# Tuning a minibinder against an archaeal CBS domain protein

The target is a CBS domain-containing protein from a Nitrososphaerota archaeon, and the sequence here may be just one domain of it.

Target sequence: MIFVRDIMTRRVKTIGPERTLREAARAMTKSKIGSIVVVEGKPVGIVTEGDVLRAVGRGLDPNKTRVGALMSRKLVTITPDEKLENAAKLMAEAHVKKLPVMEGGKLIGIVTQTDIVDSSFDLVTSLKEMVRARYRPPDFQP

Starting binder, 78 residues: MEEFLEVMLELLKQGLGSPAITQIVLKHYLKKYDPELGEEFEEKIKEAKNEEESKKVIIEYLKKLIKVLREMRERENQ

Backbone model:
Amino acid sequence: MIFVRDIMTRRVKTIGPERTLREAARAMTKSKIGSIVVVEGKPVGIVTEGDVLRAVGRGLDPNKTRVGALMSRKLVTITPDEKLENAAKLMAEAHVKKLPVMEGGKLIGIVTQTDIVDSSFDLVTSLKEMVRARYRPPDFQP
Amino acid sequence: MEEFLEVMLELLKQGLGSPAITQIVLKHYLKKYDPELGEEFEEKIKEAKNEEESKKVIIEYLKKLIKVLREMRERENQ
């Protein structure tokens, strides 16, 4: 049984809604993330690489356009005690790639589809390595 | 790569895996390796009326992705 707290990122990168799209893009690039949680006291939205690309495609100036003007305000969150499968279901139902993790009204982490992919890959890979290291039939020594 | 997906397929068929998690993994790798097949998957999964139909679609397309990856690996080894 894997829970959201088992794979979530605790160092959540955030940005204020008053910051520019250029600053958001720079933060995403530096942290190698495709979206960033917008916080004004509490989480209020998410801005994505797609939002930045759409803004540039519309001719908006990234140095003058505020994150708050373009962020998605449809914020879907989850608790750390939730099962990972339910996080995956919620992402699919809400059509989101990231879920801010909330506990007691506070942002304590973020879980993403990429985290689910990486966690699934790492788990399978680790099990294969553990099986290879532990289980070697004695009859097959050269 | 393909071995990882084969393990996920077997877990799902045995009722030990998560269809929702597998769907996310499948979407990710289809987008990476065969975007047109990924678009087919997205359309078929939207048409699924319940979790059982969704699981069948996930299994079907996971098998297809494994085949795509196997064929790509064989070409690289030439």

The site is a largely helical surface, where the target's hydrophobic L84, A88, I116, V117, F121 and V124 lie among polar residues such as E85, K89 and S120. The binder meets it mainly with its first two helices. Every structure and every effect on binding described here is computed, not measured.

Each trial makes one or two swaps in the best design so far, called the template, and is compared with it. Residues numbered up to 78 are the binder's; higher numbers are the target's.

## Trial 1: Q23P

What happens on changing Q to P at position 23? Q23 sits in helix 2 and has no lasting contact with the target.

Result: Computed binding goes down, and the variant has no reliable docked position. Proline cannot donate a backbone hydrogen bond, so it may distort the helix that carries several interface residues.

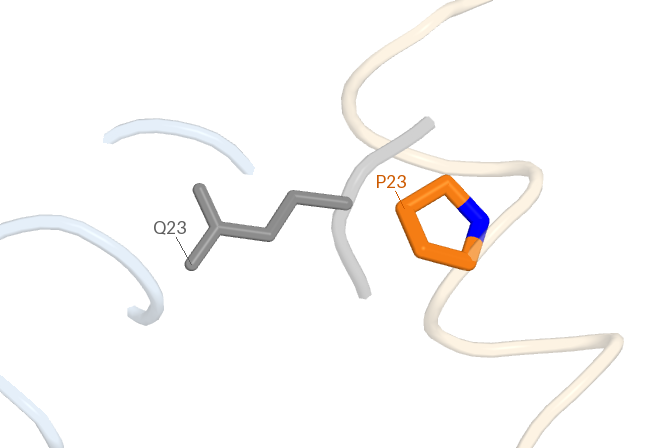
Q23P, with no target residue near enough to draw; close-ups show the old side chain in gray, the new in orange and target residues in blue. Dashes in these pictures mark polar contacts in a single prediction; the text counts only contacts that most of the models share.

## Trial 2: V25Q and K31N

How does helix 2 respond to V to Q at position 25 and K to N at position 31? V25 rests on the target's V117, while K31 lies near another positive charge, K97.

Result: The variant is a poorer predicted binder, and its placement is uncertain. Any relief from charge repulsion may be outweighed by putting a polar amide against hydrophobic V117.

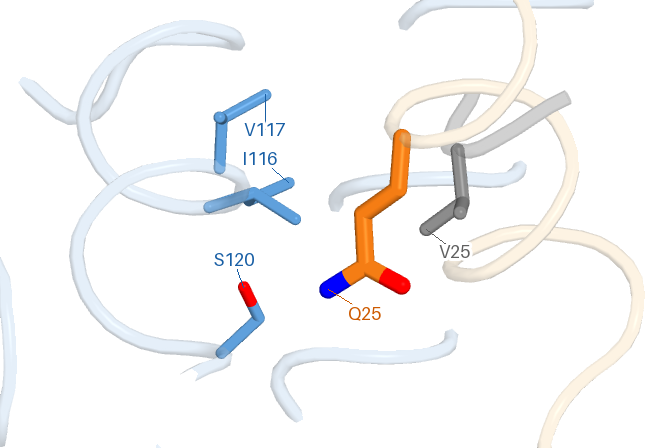
V25Q beside target residues I116, V117 and S120.

## Trial 3: S18N

What does S to N at position 18 do? S18, in the loop before helix 2, touches the target's E85.

Result: Computed binding goes down sharply, with no dependable pose. A serine here may cap the start of the helix in a geometry that asparagine does not reproduce.

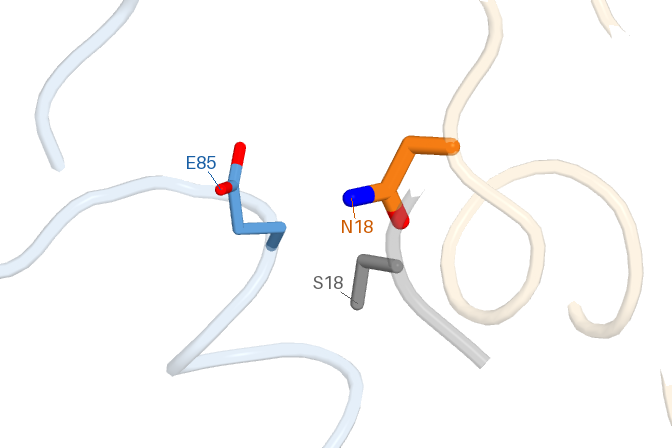
S18N next to target residue E85.

## Trial 4: F4W and H28F

What follows from F to W at position 4 and H to F at position 28? F4, in helix 1, lies against the target's S120, F121 and V124; H28, in helix 2, meets V117.

Result: The pair is predicted to be damaging, and how the variant docks is unclear. The larger rings may crowd the surface, though either swap could be responsible.

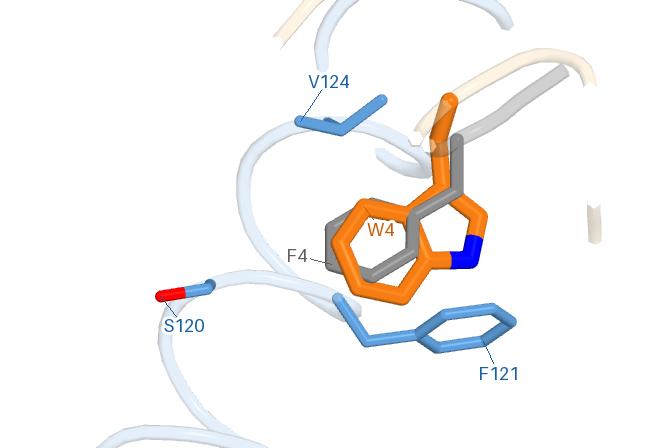
F4W overlaid on the earlier pose, with target residues S120, F121 and V124.

## Trial 5: V7A

What is the effect of V to A at position 7? V7, in helix 1, contacts the target's V124.

Result: The modelled interface improves greatly, and this variant becomes the template. A7 touches K128 instead. Alanine is small and favors helices, so it may steady helix 1 and let it settle more comfortably against the target.

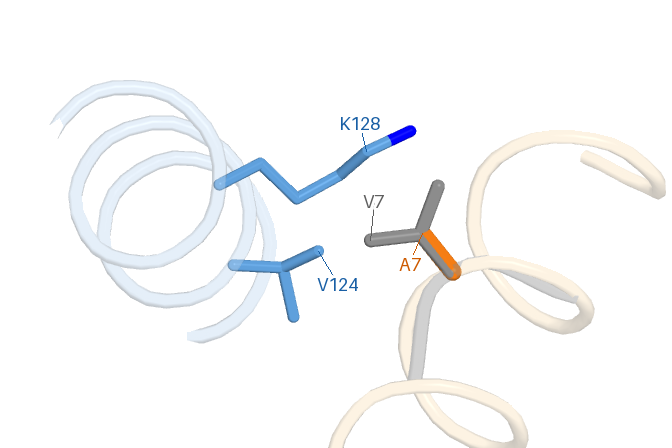
V7A with the two binders superimposed, near target residues V124 and K128.

## Trial 6: M1L and L11V

How do M to L at position 1 and L to V at position 11 fare? In the template, M1 at the binder's tip touches the target's F121, and L11 in helix 1 covers V124 and L127.

Result: These swaps are expected to reduce affinity. L1 has no consistent contact, and V11 keeps L127 but trades V124 for K128. Shorter side chains probably cover this hydrophobic stretch less well.

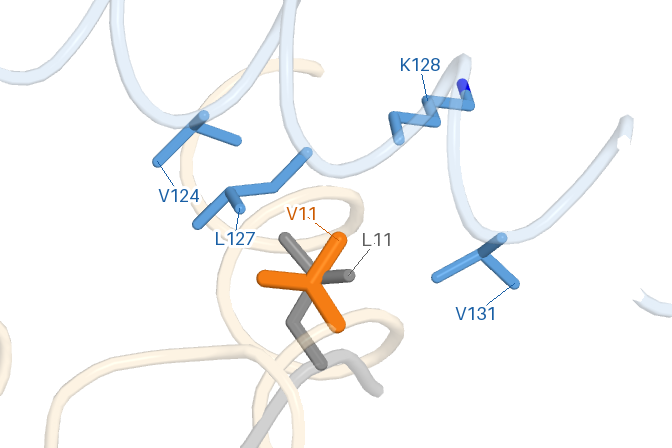
L11V among target residues V124, L127, K128 and V131.

## Trial 7: M8P and L11M

What comes of M to P at position 8 and L to M at position 11? Both helix 1 residues touch the target's V124, and L11 also reaches L127.

Result: The modelled interface deteriorates badly, leaving no trustworthy pose. A proline in mid-helix is the likelier cause, although M11 is not tested alone.

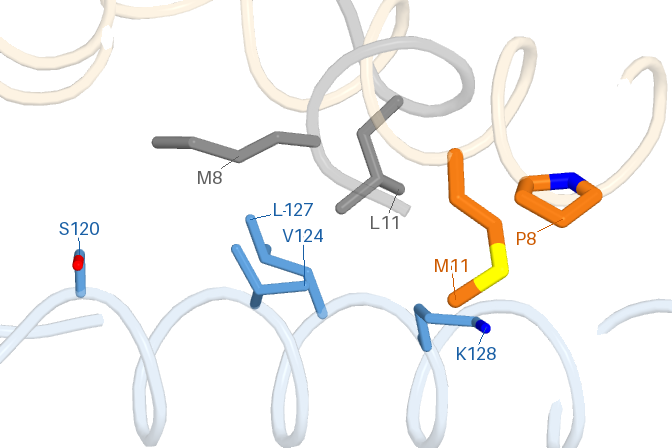
M8P and L11M overlaid on the earlier pose, with target residues S120, V124, L127 and K128.

## Trial 8: F4Y and A20N

How does the interface take F to Y at position 4 and A to N at position 20? F4 sits on the target's S120, F121 and V124, and A20, early in helix 2, on A88 and K89.

Result: Computed binding goes down. Both new residues keep the same neighbors, so the contacts offer no explanation. Burying extra polar groups may carry a cost.

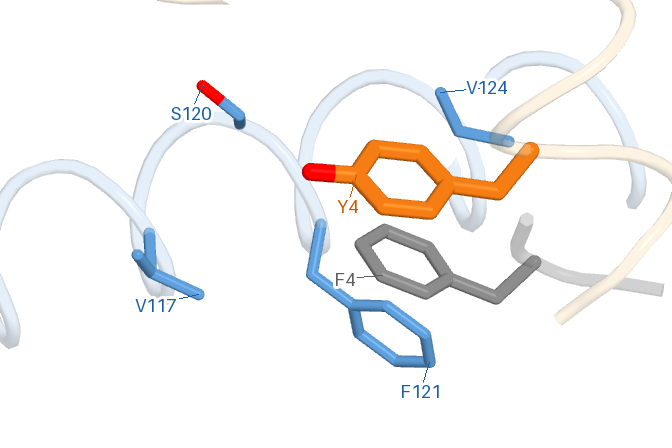
F4Y near target residues V117, S120, F121 and V124.

## Trial 9: F4Y and Y29F

What if F to Y at position 4 comes with Y to F at position 29? F4 contacts the target's S120, F121 and V124, while Y29 in helix 2 leans on V117.

Result: This variant is a poorer predicted binder. Y4 adds a hydrogen bond to S120 and both rings keep their partners, so no lost contact accounts for it. Tyrosine is common to this trial and the previous one, which casts suspicion on it without isolating it.

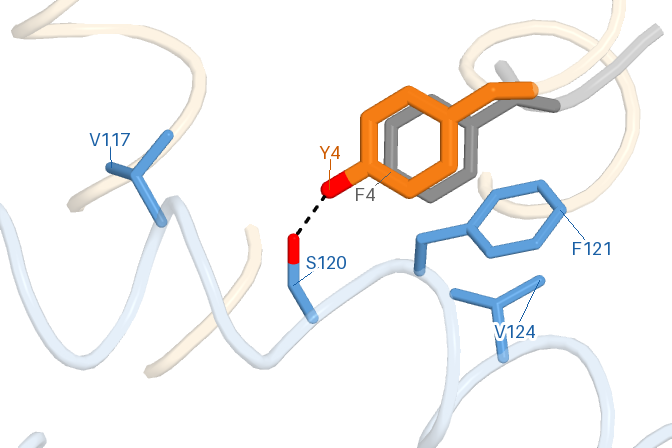
F4Y with target residues V117, S120, F121 and V124.

## Trial 10: G17I and I21V

What happens with G to I at position 17 and I to V at position 21? G17, in the loop, makes no regular target contact. I21, in helix 2, touches the target's L84, E85 and I116.

Result: The pair is predicted to be advantageous, and both swaps join the template. I17 reaches L123 and L127, while V21 keeps L84 and E85 and exchanges I116 for A88. New hydrophobic contact from the loop is a plausible reason, but the smaller valine may contribute too.

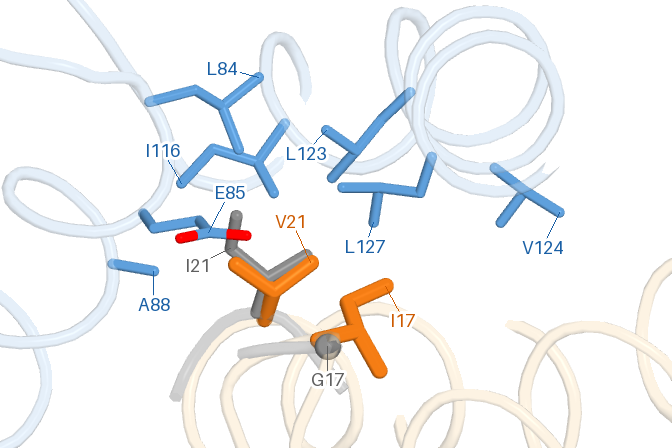
G17I and I21V with target residues including L84, E85, A88, L123 and L127.

## Trial 11: L16I and K27L

What do L to I at position 16 and K to L at position 27 bring? L16, in the loop, only grazes the target's L127 and V131. K27, in helix 2, is close to the similarly charged K97.

Result: The swaps are predicted to be tolerated, with little change, and the template stays. I16 sits more fully on L127 and V131, L27 has no stable contact, and V25 gains S120. However, K31 now approaches K97, so the repulsion may simply have moved.

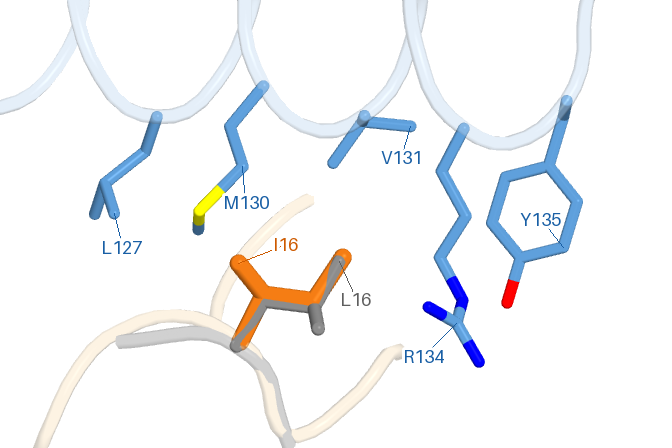
L16I near target residues L127, M130 and V131.

## Trial 12: L16F and S18Y

How does the loop respond to L to F at position 16 and S to Y at position 18? L16 brushes the target's L127 and V131, and S18 meets E85.

Result: The modelled interface deteriorates. F16 contacts only V131, and Y18 stays on E85. As with asparagine earlier, replacing serine may disturb the start of helix 2, though F16 could share the blame.

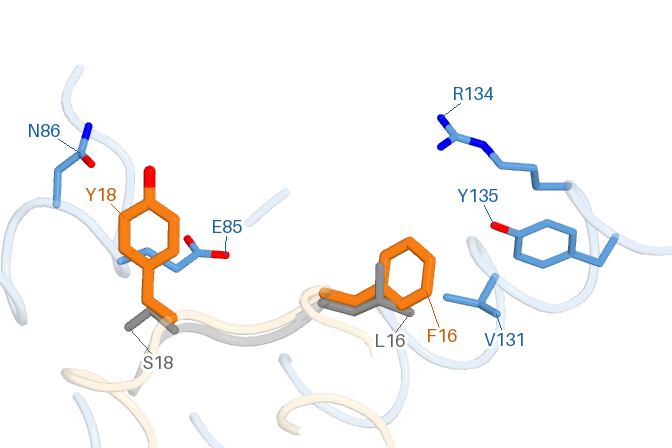
L16F and S18Y with target residues including E85, N86 and V131.

## Trial 13: F4L and I24V

What is the effect of F to L at position 4 and I to V at position 24? F4 lies on the target's S120, F121 and V124; I24, in helix 2, spans A88, Q113 and I116.

Result: The swaps are expected to reduce affinity substantially. L4 keeps the same partners, but V24 no longer reaches A88, and A7 loses K128. Two smaller side chains probably leave the interface underfilled.

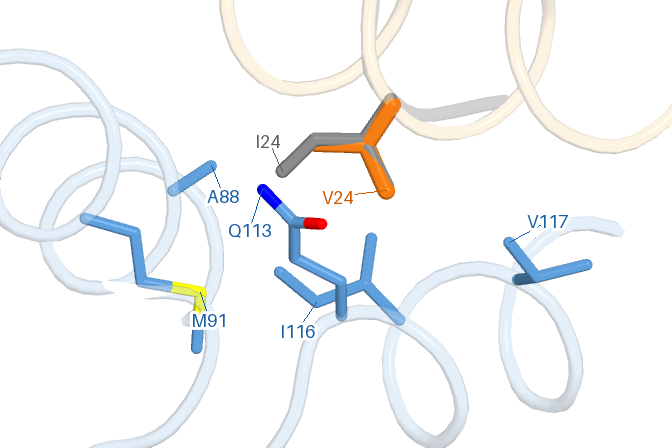
I24V among target residues A88, M91, Q113, I116 and V117.

## Trial 14: A20I and I24Y

What about A to I at position 20 and I to Y at position 24? These helix 2 residues share the target's A88, with A20 also touching K89 and I24 touching Q113 and I116.

Result: Computed binding goes down steeply. I20 adds A92, and Y24 hydrogen bonds to the backbone of A88 and A92 but loses I116. The added bulk may prop the helix away from the surface, at a cost the new bonds cannot repay.

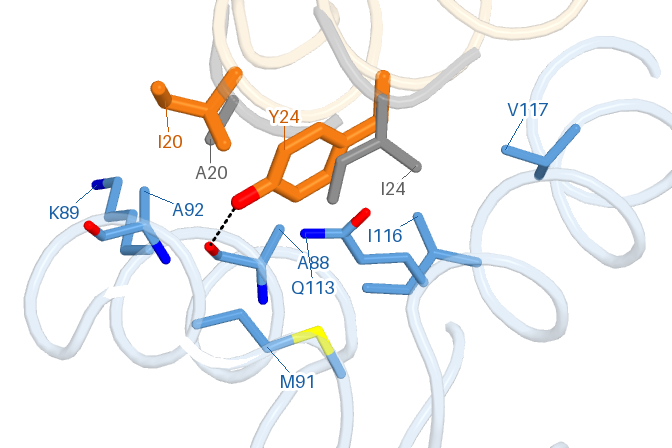
A20I and I24Y with target residues including A88, K89, A92 and I116.

## Trial 15: F4H and Y29H

How do F to H at position 4 and Y to H at position 29 fare? F4 contacts the target's S120, F121 and V124, while Y29 by now only skims V117.

Result: Computed binding is essentially unchanged, and the template is retained. H4 keeps all those partners and hydrogen bonds to S120, H29 stays marginal, and A7 loses K128. A compact ring seems able to stand in for phenylalanine, even a polar one.

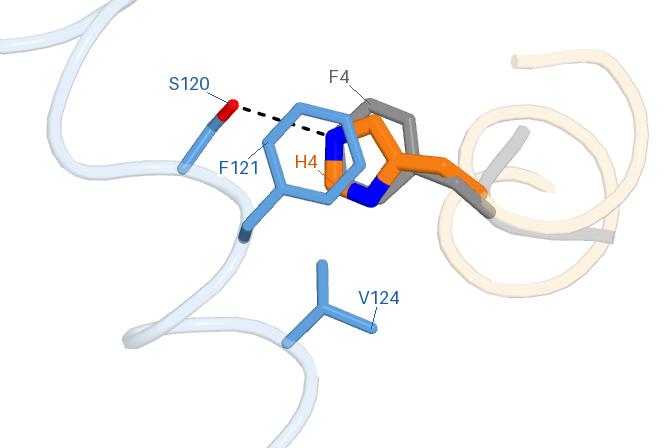
F4H beside target residues S120, F121 and V124.

## Trial 16: G15W and I58M

What comes of G to W at position 15 and I to M at position 58? Neither G15, in the loop, nor I58, in helix 4, has a persistent target contact.

Result: The variant is a better predicted binder, and both swaps are kept. W15 lies against F140, Q141 and P142 in the target's C-terminal tail and forms a backbone-to-backbone hydrogen bond with F140, while I17 loses L123. M58 stays off the interface, so the broad tryptophan ring is the likelier contributor, though an effect on the binder's fold remains possible.

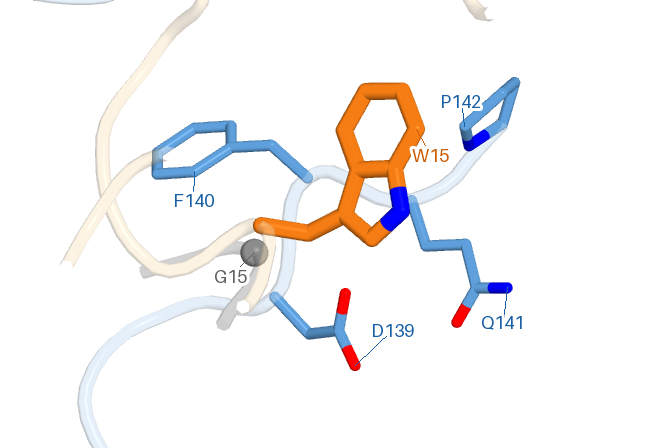
G15W with target residues D139, F140, Q141 and P142.

## The final design

The best design overall carries V7A, G15W, G17I, I21V and I58M. It is a far better predicted binder than the start, and its interface is modelled with confidence.

Final sequence: MEEFLEAMLELLKQWLISPAVTQIVLKHYLKKYDPELGEEFEEKIKEAKNEEESKKVMIEYLKKLIKVLREMRERENQ

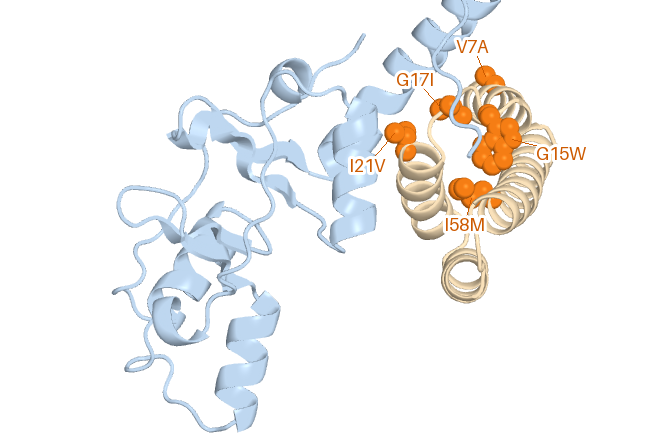
The final complex, with the target pale blue, the binder pale orange and side chains that differ from the start as orange spheres.

## What this target wants

Along helix 1, the predictions favor hydrophobic coverage of the target's F121, V124 and L127, supplied by M1, M8, L11 and a compact ring at position 4. They also favor a small alanine at position 7, the only gain traced to a single swap.

In the loop, the favored design has tryptophan at 15 against the target's tail, isoleucine at 17 on L127, and serine at 18 beside E85. Helix 2 appears to need a close fit against the target's L84, A88, I116, V117 and S120: alanine at 20, valine at 21, isoleucine at 24 and a nonpolar residue at 25, with H28 and Y29 alongside.

The predictions argue against prolines within these helices and against replacing S18. More tentatively, since the swaps came in pairs, they discourage larger rings or leucine at 4, added bulk at 20, and resizing I24. An extra hydrogen bond does not by itself promise better predicted binding here.